The surface that this nanobody covered was mostly helical, a patch where aromatic and aliphatic side chains lay among charged and polar ones. It belonged to the target, a Complex 1 LYR protein domain-containing protein from Chloropicon, of which the sequence here may be a single domain.

Target sequence: MASSTQVGHLFRQYMRAAQKFPDVNVREFLKRRGREEFRKHANETDGTKLKKIITEGEKSIAMIERTSLVYGIYAPKHPSVLMK

Starting nanobody: QVQLVESGGGSVQAGGSLRLSCAASGNTLFTVAMGWFRQGPGKEREGVASIDFPRSKTYYTDSVKGRFTISQDNAKNTIYLQMNSLKPEDTAMYFCAGAFLGGNNILSPSEMDYWGRGTQVTVSS

The two are predicted to dock like this:
Amino acid sequence: MASSTQVGHLFRQYMRAAQKFPDVNVREFLKRRGREEFRKHANETDGTKLKKIITEGEKSIAMIERTSLVYGIYAPKHPSVLMK
Amino acid sequence: QVQLVESGGGSVQAGGSLRLSCAASGNTLFTVAMGWFRQGPGKEREGVASIDFPRSKTYYTDSVKGRFTISQDNAKNTIYLQMNSLKPEDTAMYFCAGAFLGGNNILSPSEMDYWGRGTQVTVSS
């Protein structure tokens, strides 16, 4: 059962995941977008909509974690690193 | 997932102005770039203007610099294209597009992951 307490917990999980993103511009962008998105749902009381918010948020956290891993492996290892 | 809805197209005489809007809905958390693309009759789709959101940078194709301005409304996940001094060669179907953790060239159609259905702009002599 979805609730406002679960949404608050989800938001904190989202912010922790976003903070781990290696590129500072993308990290701060994800944090800004997350604050805006969770603010839109601050007064939501409909259980069906709350469940959808929780489900989408969980997918977003998983996506951040997967993408930050690929981003860290992929971007820093490009040949251009040999130049200063 | 992400839906893009364009509006603001129409017919205008050369020298006129139009303002296009593109509203993004759905899970936009990972849309790191949005832009405007256009396709004239029998031509390939080409980039017109785009925004890199994390870096707050805008890009324009040379043929529209000084005439077109891309902008955003941070509160509404909406971008705009202000088109001034329109020319007949600007006649095209204009598409909004967005990139999911996008690549290096956000004026390239191949770097975009989400597309709107387009809005027609017709500029008469």
């Amino acid at each position: 059962m979805a609730s406002s307490t679960q949404v608050g917990h989800l938001f904190r999980q989202y912010m922790r995941a976003a903070q781990k993103f290696p590129d500072v511009n993308v990290r701060e962008f994800l944090k800004r977008r997350g604050r805006e998105e969770f603010r839109k749902h601050a007064n939501e009381t409909d259980g069906t909509k709350l469940k959808k918010i929780i489900t989408e948020g969980e997918k977003s956290i998983a996506m951040i974690e997967r993408t930050s891993l690929v981003y860290g492996i992929y971007a820093p290892k490009h040949p251009s690193v040999l130049m200063k | 997932q992400v839906q893009l809805v364009e509006s603001g197209g129409g017919s205008v005489q050369a020298g006129g102005s139009l303002r296009l809007s593109c509203a993004a809905s759905g899970n936009t958390l990972f849309t790191v770039a949005m832009g405007w693309f256009r396709q004239g009759p029998g031509k390939e789709r080409e980039g017109v203007a785009s925004i890199d959101f994390p870096r707050s940078k805008t890009y324009y194709t040379d043929s529209v610099k000084g005439r077109f301005t891309i902008s955003q409304d941070n509160a509404k996940n909406t971008i705009y294209l202000q088109m001034n001094s329109l020319k007949p060669e600007d006649t095209a179907m204009y598409f909004c597009a967005g990139a999911f953790l996008g690549g290096n060239n956000i004026l390239s159609p191949s770097e975009m992951d989400y597309w709107g259905r387009g809005t027609q702009v017709t500029v008469s002599s």

Residues are numbered sequentially along each chain, without an antibody numbering scheme. Every structure and outcome described here was computed, and none was measured.

At the start, the binder's CDR1 loop lay against the target's Y14, L30, R33, S60, M63 and I64. CDR2 met target residues D23, N25, V26 and F29, while CDR3 reached M63 and T67. Each mutant was made from the best design so far, called the template, and compared with it. All edits were to the binder.

The first mutant combined N27V in CDR1 with P54L in CDR2, and it was inferior by the score. N27 had hydrogen-bonded to the target's S60, and P54 had rested against the target's N25, V26 and F29. Valine cannot make that side-chain bond, and leucine lacks the ring with which proline restrains a loop. Either could have mattered, but the mutant could not be placed reliably on the target, and the two effects could not be separated.

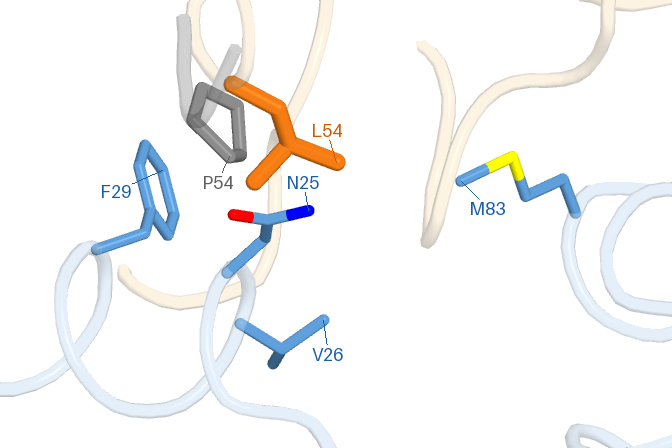
P54L beside target residues N25, V26, F29 and M83, with the old side chain gray, the new one orange and the target blue. Throughout, dashed lines are the polar contacts of just the one model drawn; only those that persist from model to model count as bonds in the text.

S50Q, in CDR2, was predicted to boost binding and became part of the template. Neither the serine nor the longer glutamine held a consistent contact with the target at this stage. The binder did shift its position, so the effect may have been indirect, but the contacts did not explain it.

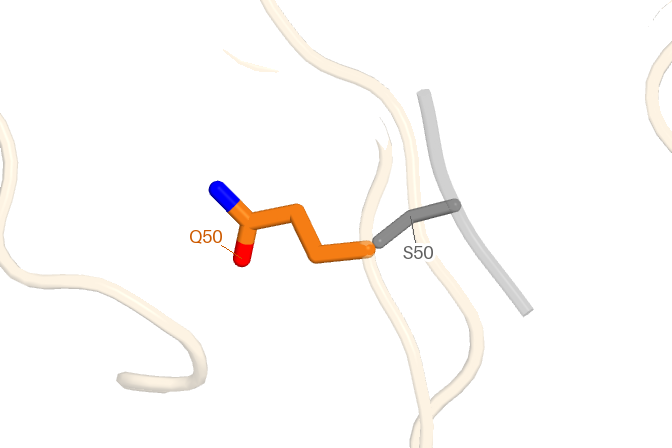
S50Q, with no target residue near enough to be drawn.

F30L, in CDR1, brought a predicted gain and was carried forward. The phenylalanine had packed against the target's L30, S60, M63 and I64. Leucine gave up the contact with target L30 and kept the rest as the binder resettled. This largely hydrophobic spot may have accommodated a compact, branched side chain more comfortably than a flat ring.

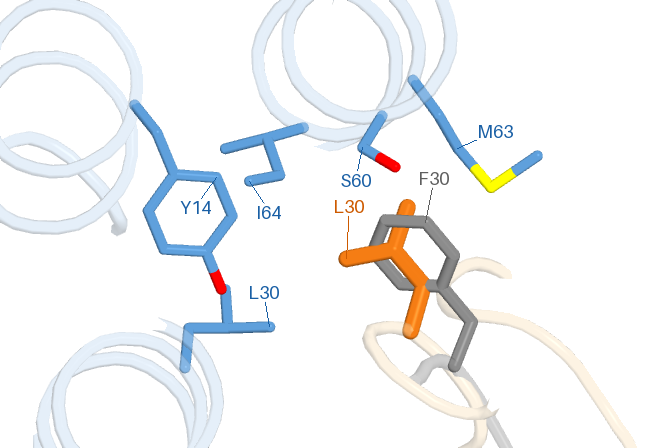
F30L among target residues Y14, L30, S60, M63 and I64.

The CDR3 edit L101E was predicted to be very harmful. In the template, the leucine lay against the target's F21, I64 and T67, whereas the mutant had no dependable binding mode. A carboxylate is costly to pull out of water, and this mostly nonpolar surface probably offered it little in return.

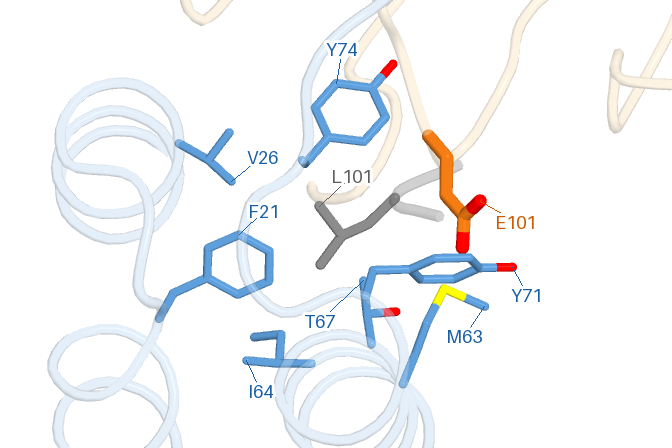
L101E laid onto the earlier design's pose, near target residues F21, V26, M63, I64 and T67.

With L29Y in CDR1, the nanobody was predicted to bind more weakly. Leucine had packed against the target's Y14, R33 and E37. Tyrosine kept those neighbors and added both packing and a hydrogen bond to the target's S60, but the binder moved. Making room for the larger ring may have cost more than the new bond was worth.

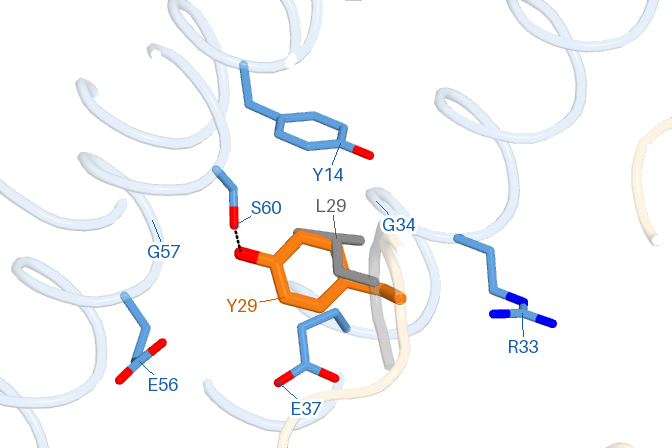
L29Y with target residues Y14, R33, E37 and S60.

D52G, in CDR2, produced a large predicted loss. The aspartate had no regular partner on the target, yet without it no trustworthy complex emerged. It may have helped shape the loop that presents binder residues F53, P54 and R55, a job that a flexible glycine with no side chain would do poorly.

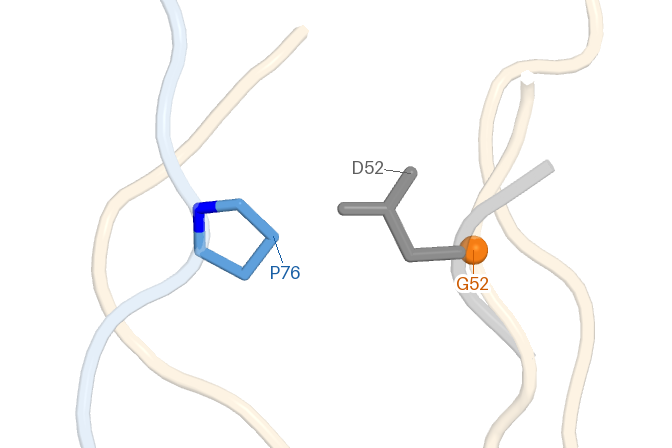
D52G laid onto the earlier design's pose, with target residue P76.

The next mutant paired T28I in CDR1 with A99L in CDR3. It was superior by the score and became the template. Isoleucine preserved the backbone hydrogen bond from position 28 to the target's R33 and added packing against R33 and E37, whose charged tips sit on hydrocarbon stems. The binder's N27 also came to rest against target E56. Position 99 made no lasting target contact as either alanine or leucine. The new packing offered a plausible explanation, though neither edit was tested alone.

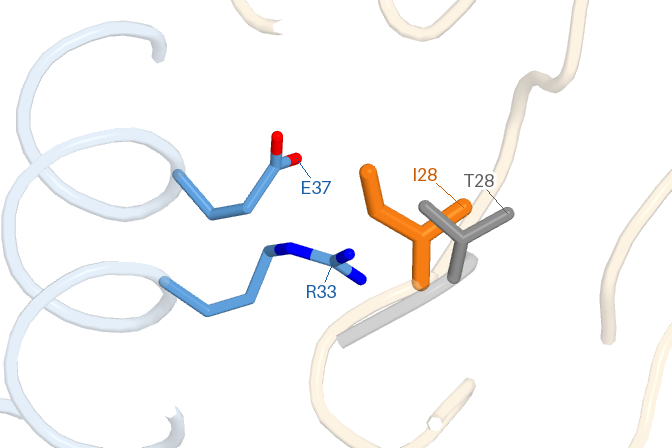
T28I next to target residues R33 and E37.

F100E, in CDR3, was predicted to be helpful, and the template took it on. The phenylalanine had lain against the target's M63 in the starting design but by now had no stable contact, and glutamate made none either. As the binder shifted, its L29 reached target S60, its Y59 reached target L82, and its L101 traded target I64 for V26. The benefit may have come from this reseating, or from replacing an idle hydrophobic ring with a group at home in water.

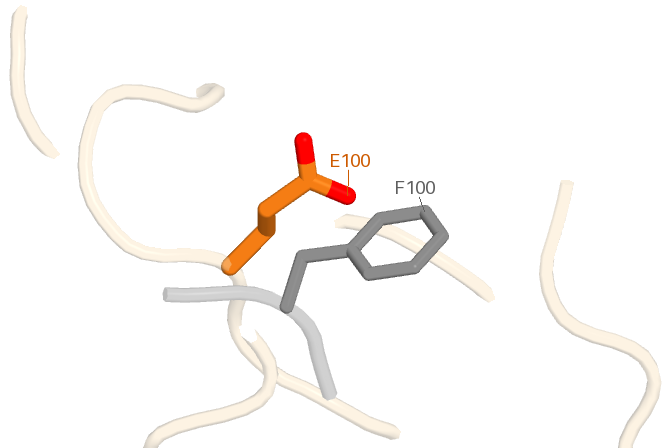
F100E, with no target residue close enough to appear.

The CDR2 edit F53Y left predicted binding about the same, so the template stood. Tyrosine packed on the target's F29 as phenylalanine had, and gained a hydrogen bond involving the backbone with target R32. The binder's Q50 also picked up target V81. However, the salt bridge from binder R55 to target D23 disappeared, as did the contact of binder Y59 with target L82. These changes may have roughly canceled.

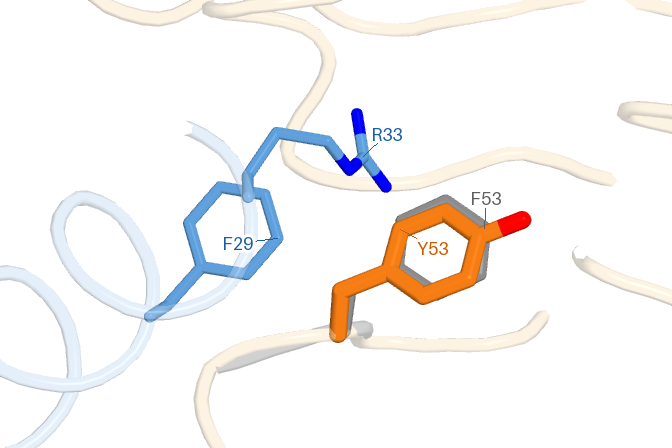
F53Y beside target residues F29 and R33.

Together, I28Q and L29A in CDR1 were predicted to diminish binding sharply. Glutamine kept the backbone bond to the target's R33 but lost isoleucine's packing on R33 and E37. Leucine had spanned the target's Y14, R33, E37, F38 and S60, of which alanine reached only R33. The binder shifted, and although it found a little packing elsewhere, its N27 lost the hydrogen bonds to target E56 and S60. Stripping hydrophobic surface from this loop probably loosened it, though each edit's share was unknown.

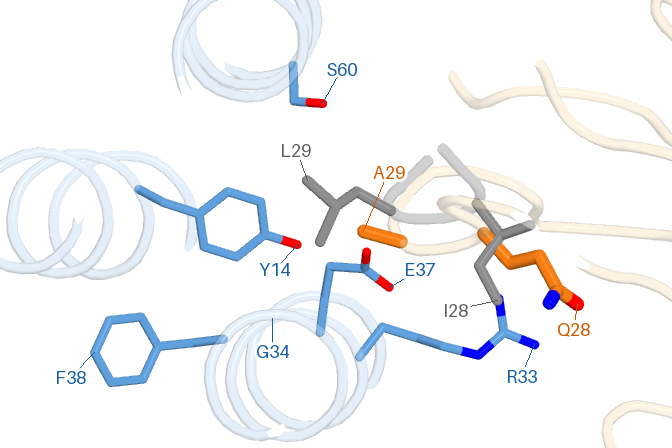
I28Q and L29A with target residues Y14, R33, E37, F38 and S60.

A mutant carrying T31D in CDR1 and G102F in CDR3 was far inferior by the score. T31 had made a backbone hydrogen bond to the target's R33, and G102 had only grazed the target's M63 and T67. Aspartate might look like a natural partner for an arginine, but no credible arrangement of the complex was found. The new charge, the bulky ring or both could have been responsible.

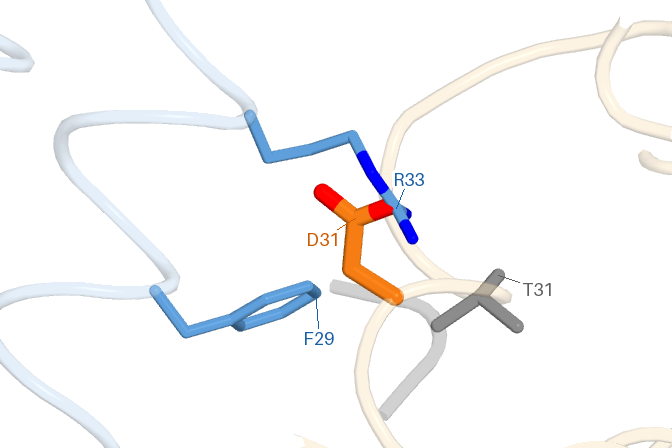
T31D laid onto the earlier design's pose, near target residues F29 and R33.

N27D, in CDR1, was predicted to be harmful. The asparagine had packed against the target's E56 and hydrogen-bonded to both the E56 backbone and S60. Aspartate retained the packing but neither bond, and the binder's Y59 also left target L82. Though almost the same shape as asparagine, aspartate cannot donate a side-chain hydrogen bond, and it put a negative charge next to that of E56. Both differences likely counted against it.

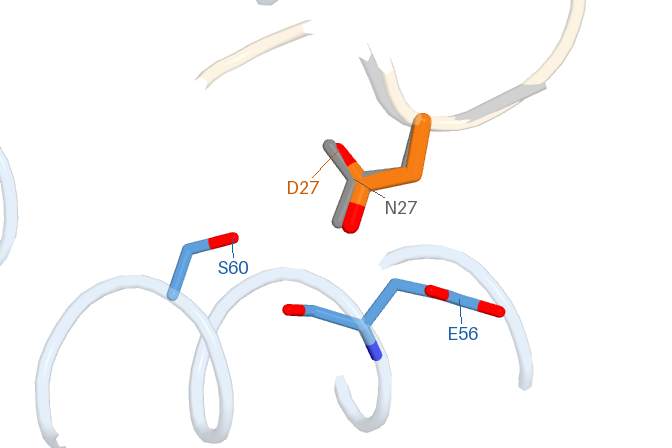
N27D facing target residues E56 and S60.

G102H, in CDR3, was predicted to be harmless but no real improvement, and it was not kept. Where glycine had brushed the target's M63 and T67, histidine packed on M63, and the binder's Y59 gained a contact with target S80. There appeared to be room for a ring here, with little reward for supplying one.

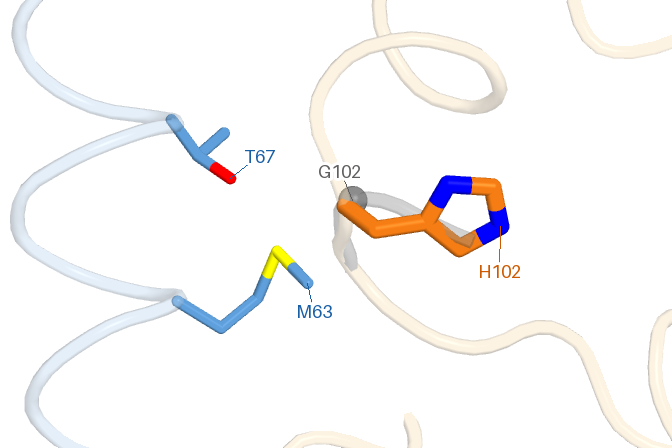
G102H near target residues M63 and T67.

The CDR3 edit S110G made little difference to the score, leaving the template as it was. Serine had no persistent target contact, and glycine only skimmed the target's V81 and K84. The binder's Q1 gained a backbone hydrogen bond to target E56, without evident benefit. Position 110 seemed peripheral to the interface.

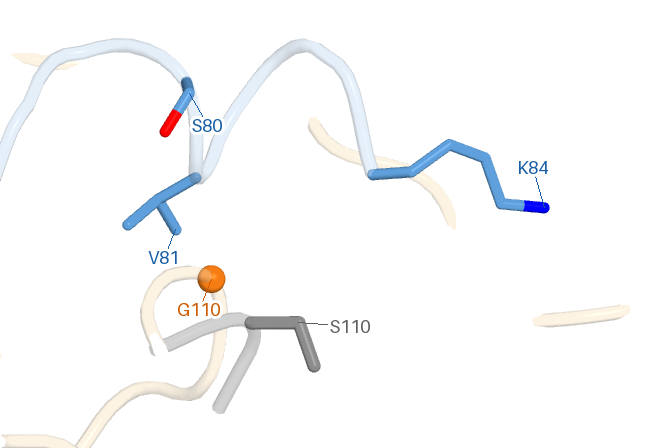
S110G with target residues S80, V81 and K84.

For D52E, in CDR2, the result was a predicted loss. Neither acid engaged the target consistently, and the only contact lost was between binder L29 and target S60, so the contacts explained little. Since both removing and lengthening this side chain had hurt, the loop may have depended on aspartate's particular geometry. Keeping the charge was not enough.

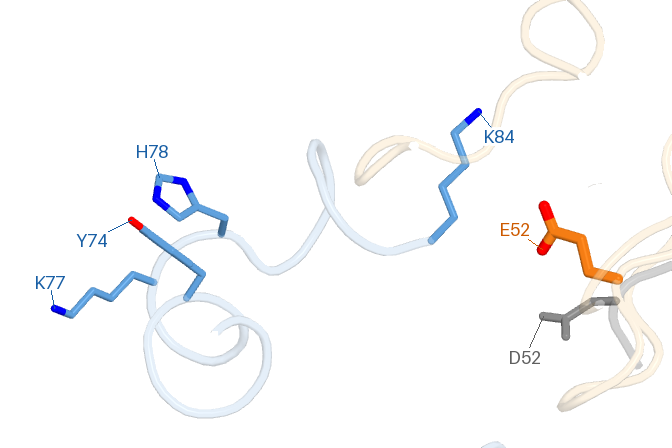
D52E with target residues Y74, K77, H78 and K84.

I106T, in CDR3, was about neutral for predicted binding and was left behind. Isoleucine had packed against the target's I73, while the smaller, more polar threonine made only a glancing contact with the target's P76. Binder P109 gained target P79, and binder L29 lost target S60. The contact with I73 therefore looked dispensable.

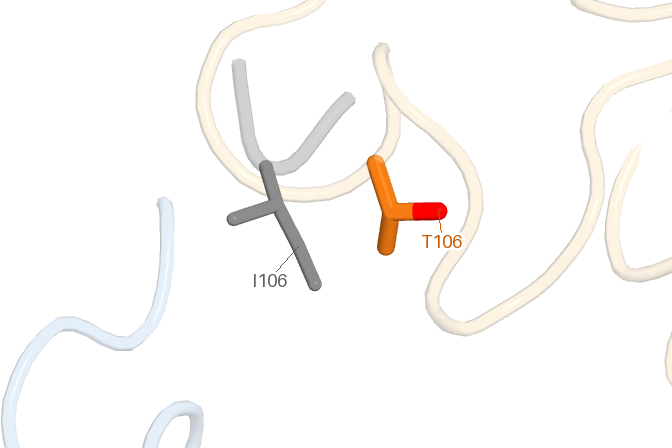
I106T, with the old binder laid onto the new pose and no target residue near enough to be drawn.

T31W, in CDR1, was predicted to diminish binding. The backbone hydrogen bond to the target's R33 survived, but the tryptophan added no packing and the binder moved. Along the same loop, N27 lost its bond to the backbone of target E56, I28 came off target E37, and L29 came off target F38. The large ring seemed to have unseated its neighbors.

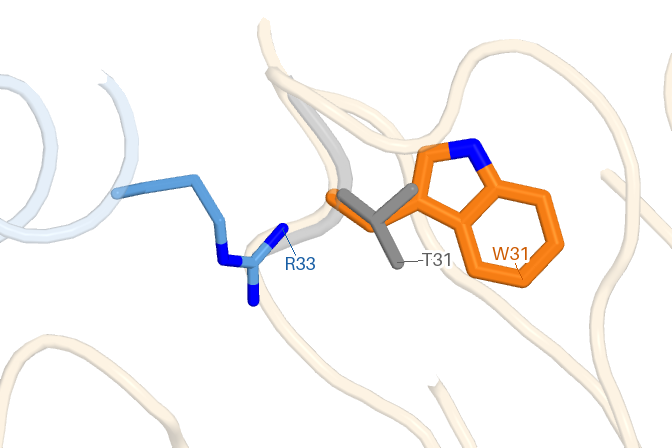
T31W against target residue R33.

With N105M in CDR3, the score was essentially unchanged, and the template stayed. Asparagine had made no sustained target contact, whereas methionine packed on the target's P79. In the shifted complex, binder N104 formed a backbone-to-backbone hydrogen bond with target K77, and binder I106 met target H78. Meanwhile, the binder's L101 exchanged target V26 and L30 for I64, and its Y59 left target L82. The new contacts apparently just offset those surrendered.

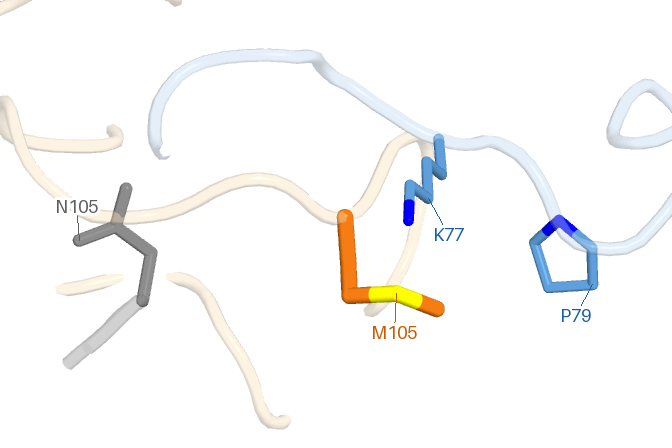
N105M near target residues K77 and P79, with the old binder laid onto the new pose.

The CDR1 mutant N27Q was predicted to bind more weakly. Glutamine still lay against the target's E56, but it made neither of asparagine's hydrogen bonds, to the E56 backbone and to S60. A new contact between binder Y59 and target S80 did not compensate. The extra methylene probably carried the amide out of position, suggesting that this site needed the right length as well as the right chemistry.

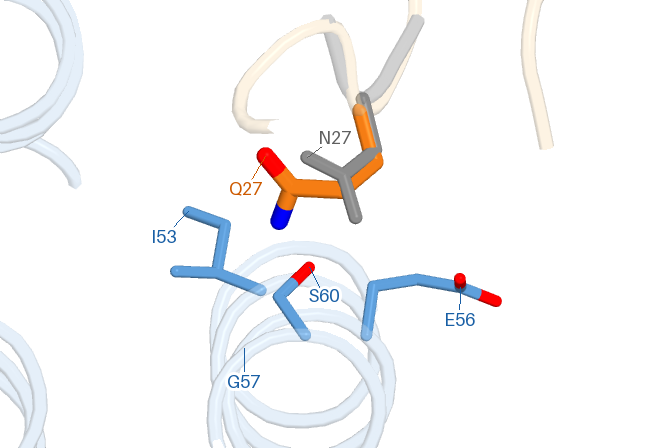
N27Q among target residues I53, E56, G57 and S60.

The best design overall was the template established by F100E, carrying T28I, F30L, S50Q, A99L and F100E. It was far superior to the starting nanobody by the score, and its interface was predicted with confidence.

Final nanobody: QVQLVESGGGSVQAGGSLRLSCAASGNILLTVAMGWFRQGPGKEREGVAQIDFPRSKTYYTDSVKGRFTISQDNAKNTIYLQMNSLKPEDTAMYFCAGLELGGNNILSPSEMDYWGRGTQVTVSS

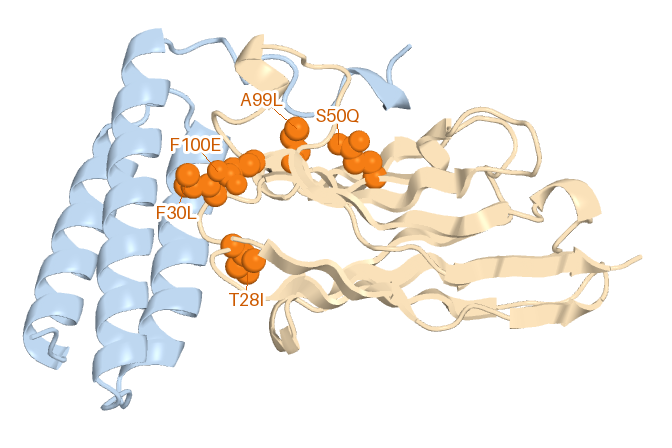
The whole final complex, with the target pale blue, the binder pale orange and the side chains that differ from the start as orange spheres.

Against this target, the predictions favored a closely fitted CDR1. Binder position 27 did best as asparagine, bonding to target S60 and the backbone of E56. Aliphatic side chains followed it: isoleucine at 28 against target R33 and E37, leucine at 29 against those residues and Y14, F38 and S60, and leucine at 30 against target S60, M63 and I64. A small threonine suited position 31, which, like 28, held target R33 through a backbone hydrogen bond.

Beyond that loop, the favored design covered target F29 with binder V32, F53 and P54, and paired binder R55 with target D23. It kept a hydrophobic leucine at 101 against target F21, V26, L30 and T67. At the margins, binder Q50 and Y59 met target L82, and the framework's N77 hydrogen-bonded to target E37. The predictions also preferred aspartate at binder position 52 and glutamate at 100, although neither had a steady partner on the target.

The predictions argued against aromatic bulk at binder positions 29 to 31, trimming the hydrophobic pair at 28 and 29, an acid at 27 or 101, and a longer side chain at 27 or 52. Extra contacts from positions 102 and 105 earned little. What they favored was a binder that kept CDR1 seated and L101 on its nonpolar patch.